Client: The target is CoA pyrophosphatase from Rhodospirillales, with this sequence: MRDLLKEIFKKQKFNFTEGMGPKSWPISSSRSSKKNLRAAAVLVPILDHNDGMQILLTERTETMSKHPGQIAFPGGAKESIDITPEETALRETKEEIGLPPSKVRVLGRMNSRDTATGYCVMPIVGLITPPVSLKLAPTEVAKVFEIPLTFIMDPKSYALETRQKCGKSHEYYVMPYNEHYIWGLTARILVELGKMLRDA

The starting minibinder is: SRMTLFEFLPEIRITIFILLEHDPADFTAAQIEEGRQLYAEYRANGERLVAEGKLSRAGADYLLDQHAEALQEIERANQ

In silico complex, binder last:
Amino acid sequence: MRDLLKEIFKKQKFNFTEGMGPKSWPISSSRSSKKNLRAAAVLVPILDHNDGMQILLTERTETMSKHPGQIAFPGGAKESIDITPEETALRETKEEIGLPPSKVRVLGRMNSRDTATGYCVMPIVGLITPPVSLKLAPTEVAKVFEIPLTFIMDPKSYALETRQKCGKSHEYYVMPYNEHYIWGLTARILVELGKMLRDA
Amino acid sequence: SRMTLFEFLPEIRITIFILLEHDPADFTAAQIEEGRQLYAEYRANGERLVAEGKLSRAGADYLLDQHAEALQEIERANQ
Repeated sequence: MRDLLKEIFKKQKFNFTEGMGPKSWPISSSRSSKKNLRAAAVLVPILDHNDGMQILLTERTETMSKHPGQIAFPGGAKESIDITPEETALRETKEEIGLPPSKVRVLGRMNSRDTATGYCVMPIVGLITPPVSLKLAPTEVAKVFEIPLTFIMDPKSYALETRQKCGKSHEYYVMPYNEHYIWGLTARILVELGKMLRDA
Repeated sequence: SRMTLFEFLPEIRITIFILLEHDPADFTAAQIEEGRQLYAEYRANGERLVAEGKLSRAGADYLLDQHAEALQEIERANQ
């Protein structure tokens, strides 16, 4: 599995210097410049446990509620001090769950995704060797949980749902795991990673 | 109708995505009116969920403002 992950991102020809250099972000297309999308990055944290690889996910805190919040990767919006998407993803992950950047081996980037809410999100895949000590920021993250890498590789783990509103339709992935309802962008990133692993 | 938090969050977010992903000029008057009716429904649910302590004021305001802004853009494109 570890060698497969490294090979996948090598085959995608990670060009952090040429196409996506340290100072460049994925939304530099002039045809899309009419949209003022805010740059953001998330970490896709893969824990290399002895008994199988797991993906770490967060459940967002709702300060006035005990109900489960949105399931998301750790991450956030670009700040002025961030030169690269990797810096954004790692800074936000440290802030939200206390994972030091030094514990993360960056493997590569997945394709960026524009959100309807005005963000362009760059997923950063990182490999982490347990054990790690986490310190959750309780104003941001209620809890963390792990899902098996083999779970996202199974096409039966998710479905494509469709909703129609205002005479239009929207398709989105859902990926239920135990009590966790994973959907939207988070589910889409997991589904795409699962496809990359199956097709390798 | 009355929604739980678990129902409300996907419903309002999916509606916002639909309003933002399509060309604003491609909505009919009837479709725009549906968007206004959904906004009224989600506003009522969001206010109630805040009052029940199940949803933060900041979270409700953020989602409702995104919905209203998406509708305003569509309304401008169809003037």

Consultant: All the structures and effects we discuss are computed, with each predicted complex judged at its interface, and none is measured.

Client: What does Gln31→Asp do in the binder's second helix?

Consultant: The modelled interaction stays about the same, so the parent sequence is kept. Gln31 rests against the target's Cys166 and Gly167. Asp keeps Cys166, loses Gly167 and forms a salt bridge with target Lys168. Elsewhere, binder Leu5 and Ser56 reach target Glu62 and Thr63. The salt bridge may do little because water competes for exposed charges.

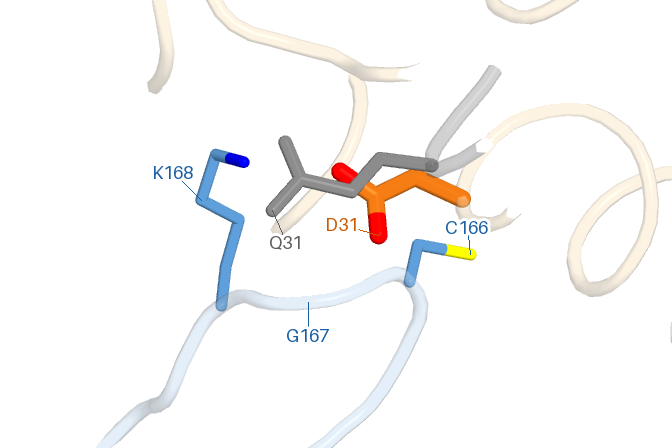
Gln31→Asp near target Cys166, Gly167 and Lys168, with the old side chain gray, the new one orange and target residues blue. Throughout, dashed lines are the polar contacts of just the one model drawn; the description keeps to bonds found in a majority of the models.

Client: How about Thr15→Phe/Ile18→Glu in the first helix?

Consultant: This is expected to hurt badly, and the candidate has no reliable predicted placement. In the parent, Thr15 only grazes target Lys165, while Ile18 lies against target Lys165, Lys168 and His170. Lysines have long hydrocarbon stems, so they can suit a nonpolar neighbor better than an acidic one. Glu may forfeit that packing, or Phe may be too bulky; the pair cannot tell us which.

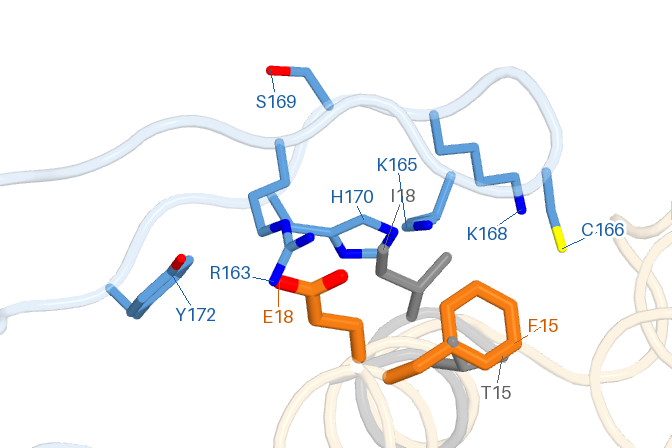
Thr15→Phe/Ile18→Glu beside target residues including Lys165, Lys168 and His170.

Client: And Gln31→Leu?

Consultant: The modelled interaction gets much weaker. Gln31's contacts with target Cys166 and Gly167 give way to no dependable arrangement at all. Since Asp is tolerated, I infer that this spot beside a target loop prefers a polar side chain.

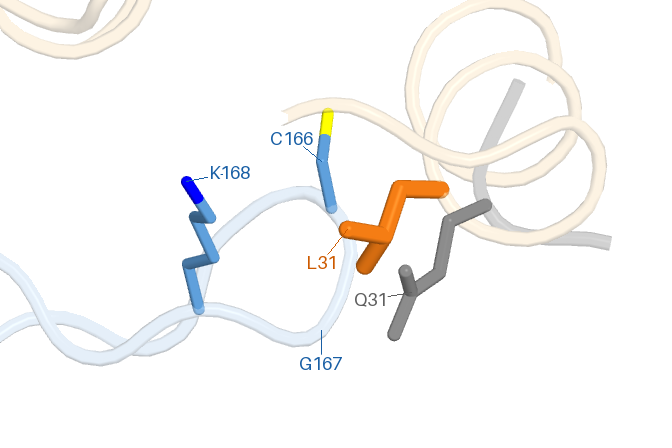
Gln31→Leu with target Cys166, Gly167 and Lys168.

Client: What happens with Gly53→Phe/Gln66→Val, in a loop and the third helix?

Consultant: The pair is expected to hurt. Neither position holds a consistent target contact before or after, and binder Tyr42 even gains a hydrogen bond to target Lys165, so the contacts don't explain the loss. The binder's own fold might suffer, since glycine allows unusual turns and valine is a poor helix former.

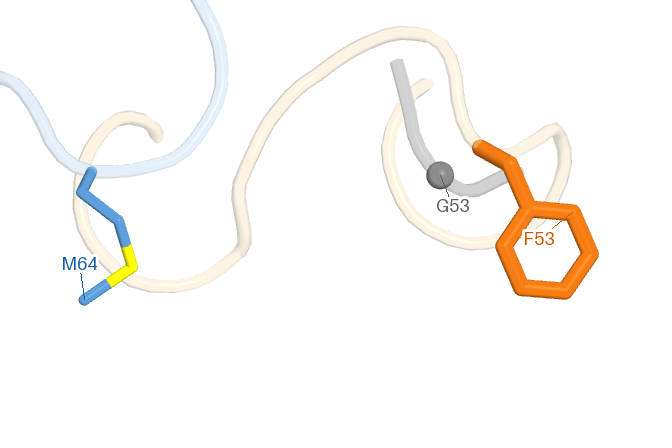
Gly53→Phe, one substitution of the pair, with target Met64.

Client: What about Lys54→Ile/Gln66→Glu, in the same loop and helix?

Consultant: The predicted interaction is essentially unchanged. Neither original residue engages the target steadily. Ile54 just brushes target Glu62 and Glu66 brushes target Thr117, while binder Leu19 loses target Cys166. Such marginal contacts seem to count for little, and the parent stays.

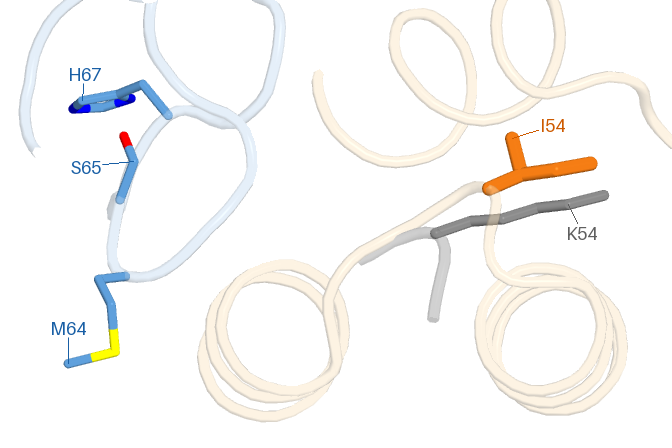
Lys54→Ile, one substitution of the pair, near target Met64, Ser65 and His67.

Client: How does Glu21→Gln fare in the first helix?

Consultant: It weakens the modelled interaction. Both side chains hydrogen-bond to target His170, so the contacts alone give no reason. They are similar in shape, but Gln lacks the negative charge, which may make Glu the better partner for a histidine in this lysine-rich stretch of the target.

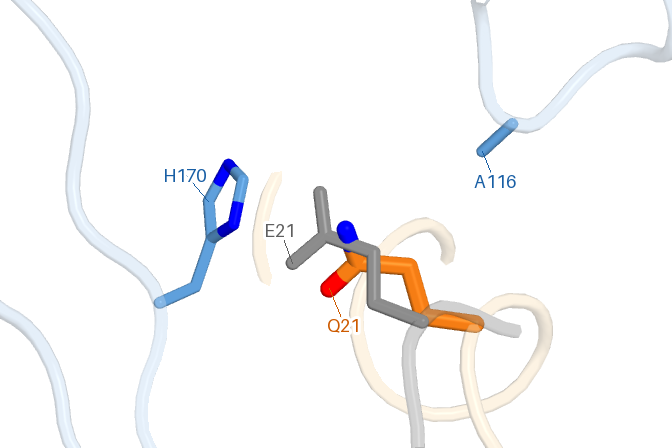
Glu21→Gln with target Ala116 and His170.

Client: And Thr28→Ser, in the loop before the second helix?

Consultant: It is expected neither to help nor to hurt. Neither residue makes a lasting contact with the target, so removing a methyl group here plausibly goes unnoticed.

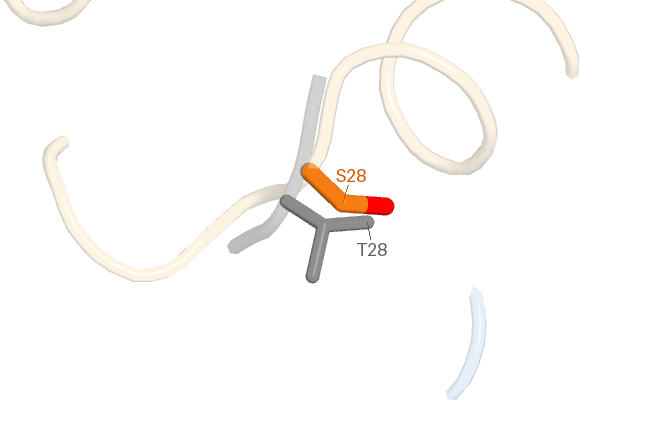
Thr28→Ser, with no target residue near enough to be shown.

Client: What comes of Phe17→Ile in the first helix?

Consultant: The modelled interaction gets much stronger, and this candidate becomes the parent sequence. Phe17 sits against target Ala116, Thr117 and His170. Ile keeps Ala116 and His170 but lets go of Thr117, and binder Leu63 now meets target Pro68. A compact, branched side chain probably fits better than the ring and lets the binder settle differently. More bulk need not mean better packing.

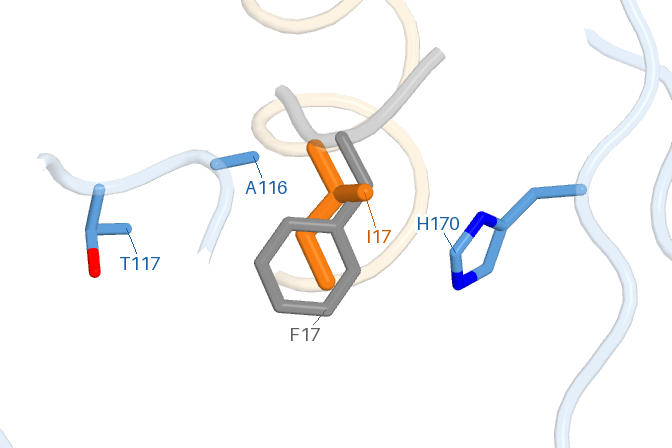
Phe17→Ile with target Ala116, Thr117 and His170.

Client: On that parent, what does Gln31→Pro do?

Consultant: A large weakening is predicted. Where Gln meets target Cys166 and Gly167, Pro leaves the complex without a trustworthy model. Like Leu, it has no polar side-chain group, and it also lacks a backbone NH, which could disturb the second helix.

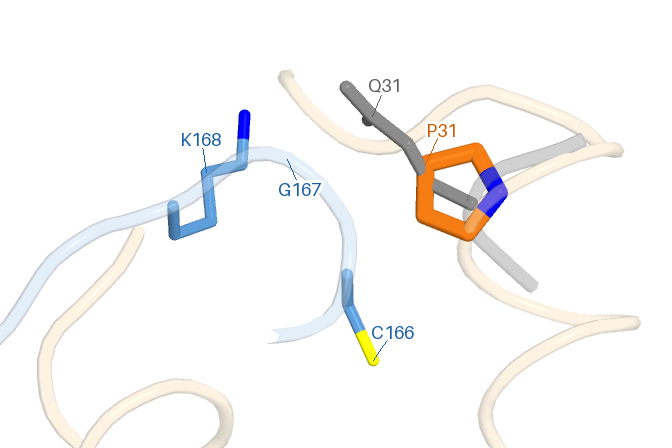
Gln31→Pro overlaid on the parent's pose, with target Cys166, Gly167 and Lys168.

Client: How about Leu55→Ile, in the loop before the third helix?

Consultant: The modelled interaction hardly moves, and the parent is retained. Either residue covers target Pro68, as suits two nonpolar side chains of equal size. Binder Pro10 loses target Trp183 and binder Leu63 loses Pro68, with no evident cost.

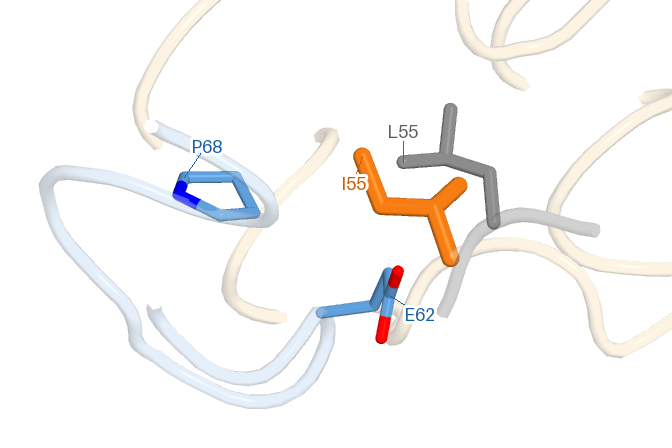
Leu55→Ile with target Glu62 and Pro68.

Client: What is the effect of Leu9→Arg in the first helix?

Consultant: It is expected to hurt severely. Leu9 only skims target Pro68, yet with Arg no convincing binding arrangement emerges. That light contact doesn't account for so large a loss. A long, charged side chain may crowd the site, be repelled by nearby target Arg163 or upset the binder's own packing.

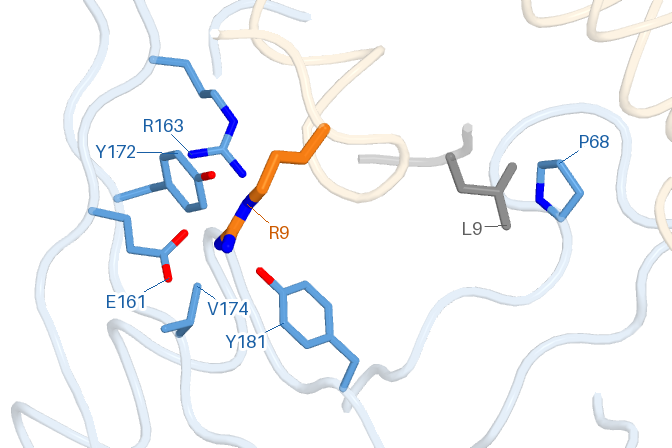
Leu9→Arg overlaid on the parent's pose, with target residues including Pro68, Arg163 and Tyr181.

Client: And Thr15→Lys?

Consultant: The modelled interaction becomes far weaker, and the binder's placement is uncertain. Thr15 lies at the edge of target Lys165, so Lys would bring like charges together. Size may matter too, as the earlier candidate with Phe here also fares poorly, although it carries another substitution.

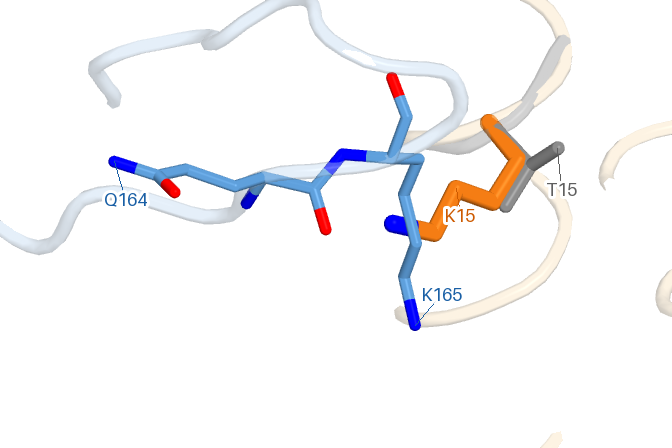
Thr15→Lys overlaid on the parent's pose, with target Gln164 and Lys165.

Client: What if Gln31→Asp/Leu55→Ile are combined?

Consultant: Together they leave the predicted interaction about level, as each does alone. Asp31 again trades target Gly167 for a salt bridge to target Lys168 while keeping Cys166, and Ile55 takes Leu's place on target Pro68. Neither is carried forward.

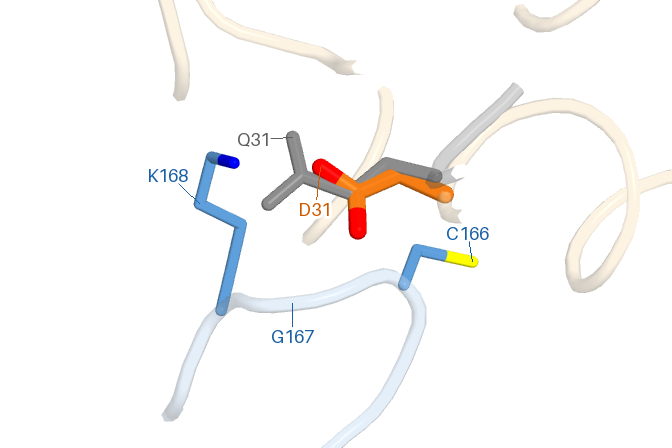
Gln31→Asp, one substitution of the pair, with target Cys166, Gly167 and Lys168.

Client: How does Pro10→Phe/Gly35→Ala turn out, in the first and second helices?

Consultant: The pair is expected to help, and both substitutions enter the parent sequence. Pro10 touches target Tyr181 and Trp183; Phe keeps those and extends to target Arg163 and Tyr172, a largely aromatic patch that suits a ring. Position 35 only grazes target Cys166 as either residue, but Ala may steady the helix. Binder Ile14 also gains target Lys165, while binder Phe27 loses Cys166. The wider packing is an appealing explanation, though neither substitution appears alone, so the credit can't be divided.

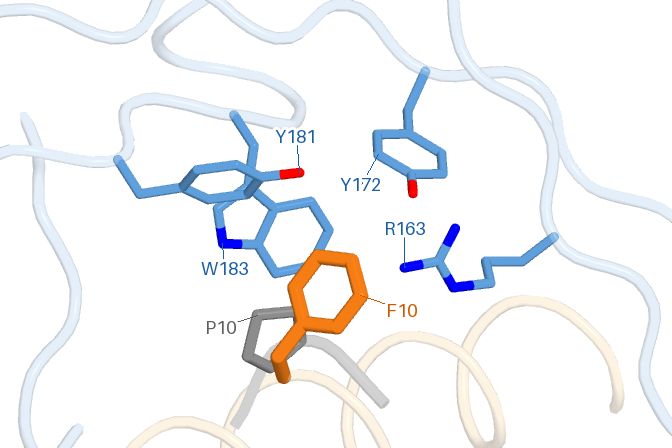
Pro10→Phe, one substitution of the pair, with target Arg163, Tyr172, Tyr181 and Trp183.

Client: And Arg13→Glu/Gln31→Asp?

Consultant: There is no appreciable change in the modelled interaction, so the parent stands. Arg13, in the first helix, hydrogen-bonds to the backbone of target Pro68 and lies against target Gln70 and Trp183. Glu hydrogen-bonds to Gln70 instead and keeps Trp183. Asp31 again swaps target Gly167 for the Lys168 salt bridge, and binder Leu19 and Phe27 regain target Cys166. Position 13 apparently accepts either charge in this pairing, perhaps because both side chains offer a stem for packing and a polar tip.

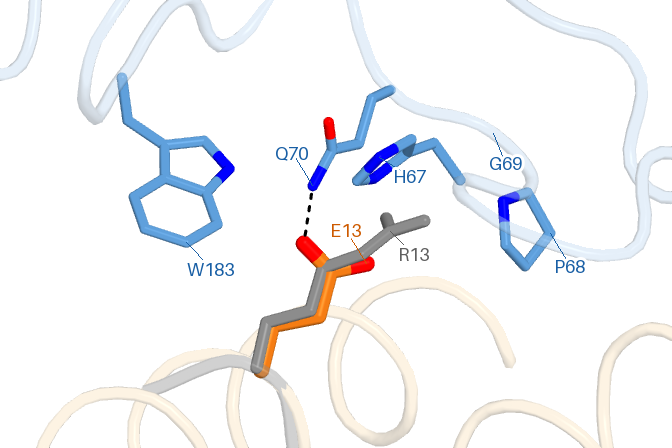
Arg13→Glu, one substitution of the pair, with target residues including Pro68, Gln70 and Trp183.

Client: Which design comes out best overall?

Consultant: The one carrying Pro10→Phe/Phe17→Ile/Gly35→Ala. Its interface is confidently modelled, and its predicted interaction is much stronger than the starting design's. Its sequence is: SRMTLFEFLFEIRITIIILLEHDPADFTAAQIEEARQLYAEYRANGERLVAEGKLSRAGADYLLDQHAEALQEIERANQ

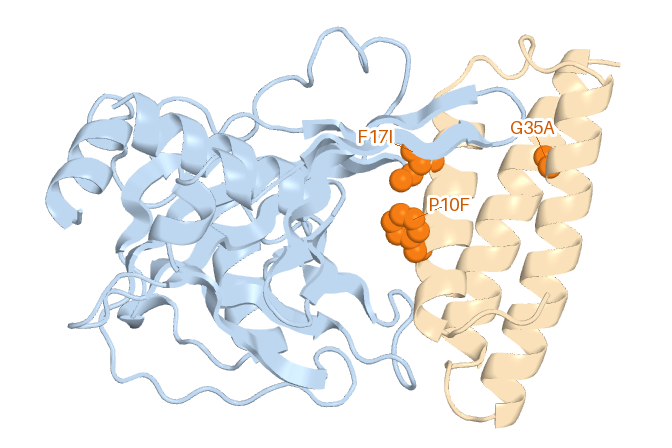
The whole final complex, with the target pale blue, the binder pale orange and side chains that differ from the start as orange spheres.

Client: So what does this target want from a binder?

Consultant: The predictions favor a nonpolar face on the first helix, laid across the target's strands. Binder Phe10 and Ile14 cover target Arg163, Tyr172 and Trp183, and Ile18 rests on target Lys165, Lys168 and His170. At position 17, beside target Ala116 and His170, compact Ile is strongly preferred to Phe.

Polar contacts border that face. Binder Glu11 pairs with target Lys165, and Glu21 bonds to target His170, where the acid is favored over the amide. Binder Asp26 and Glu34 make backbone-mediated hydrogen bonds with target Lys168 and Cys166. Position 31 does best with polar Gln or Asp, and position 55 takes Leu or Ile against target Pro68.

The models argue against Leu or Pro at binder position 31, Arg at 9 and Lys at 15, and against the pairs Thr15→Phe/Ile18→Glu and Gly53→Phe/Gln66→Val. They favor well-fitted packing over an extra salt bridge at the rim, and caution even at positions that hardly touch the target.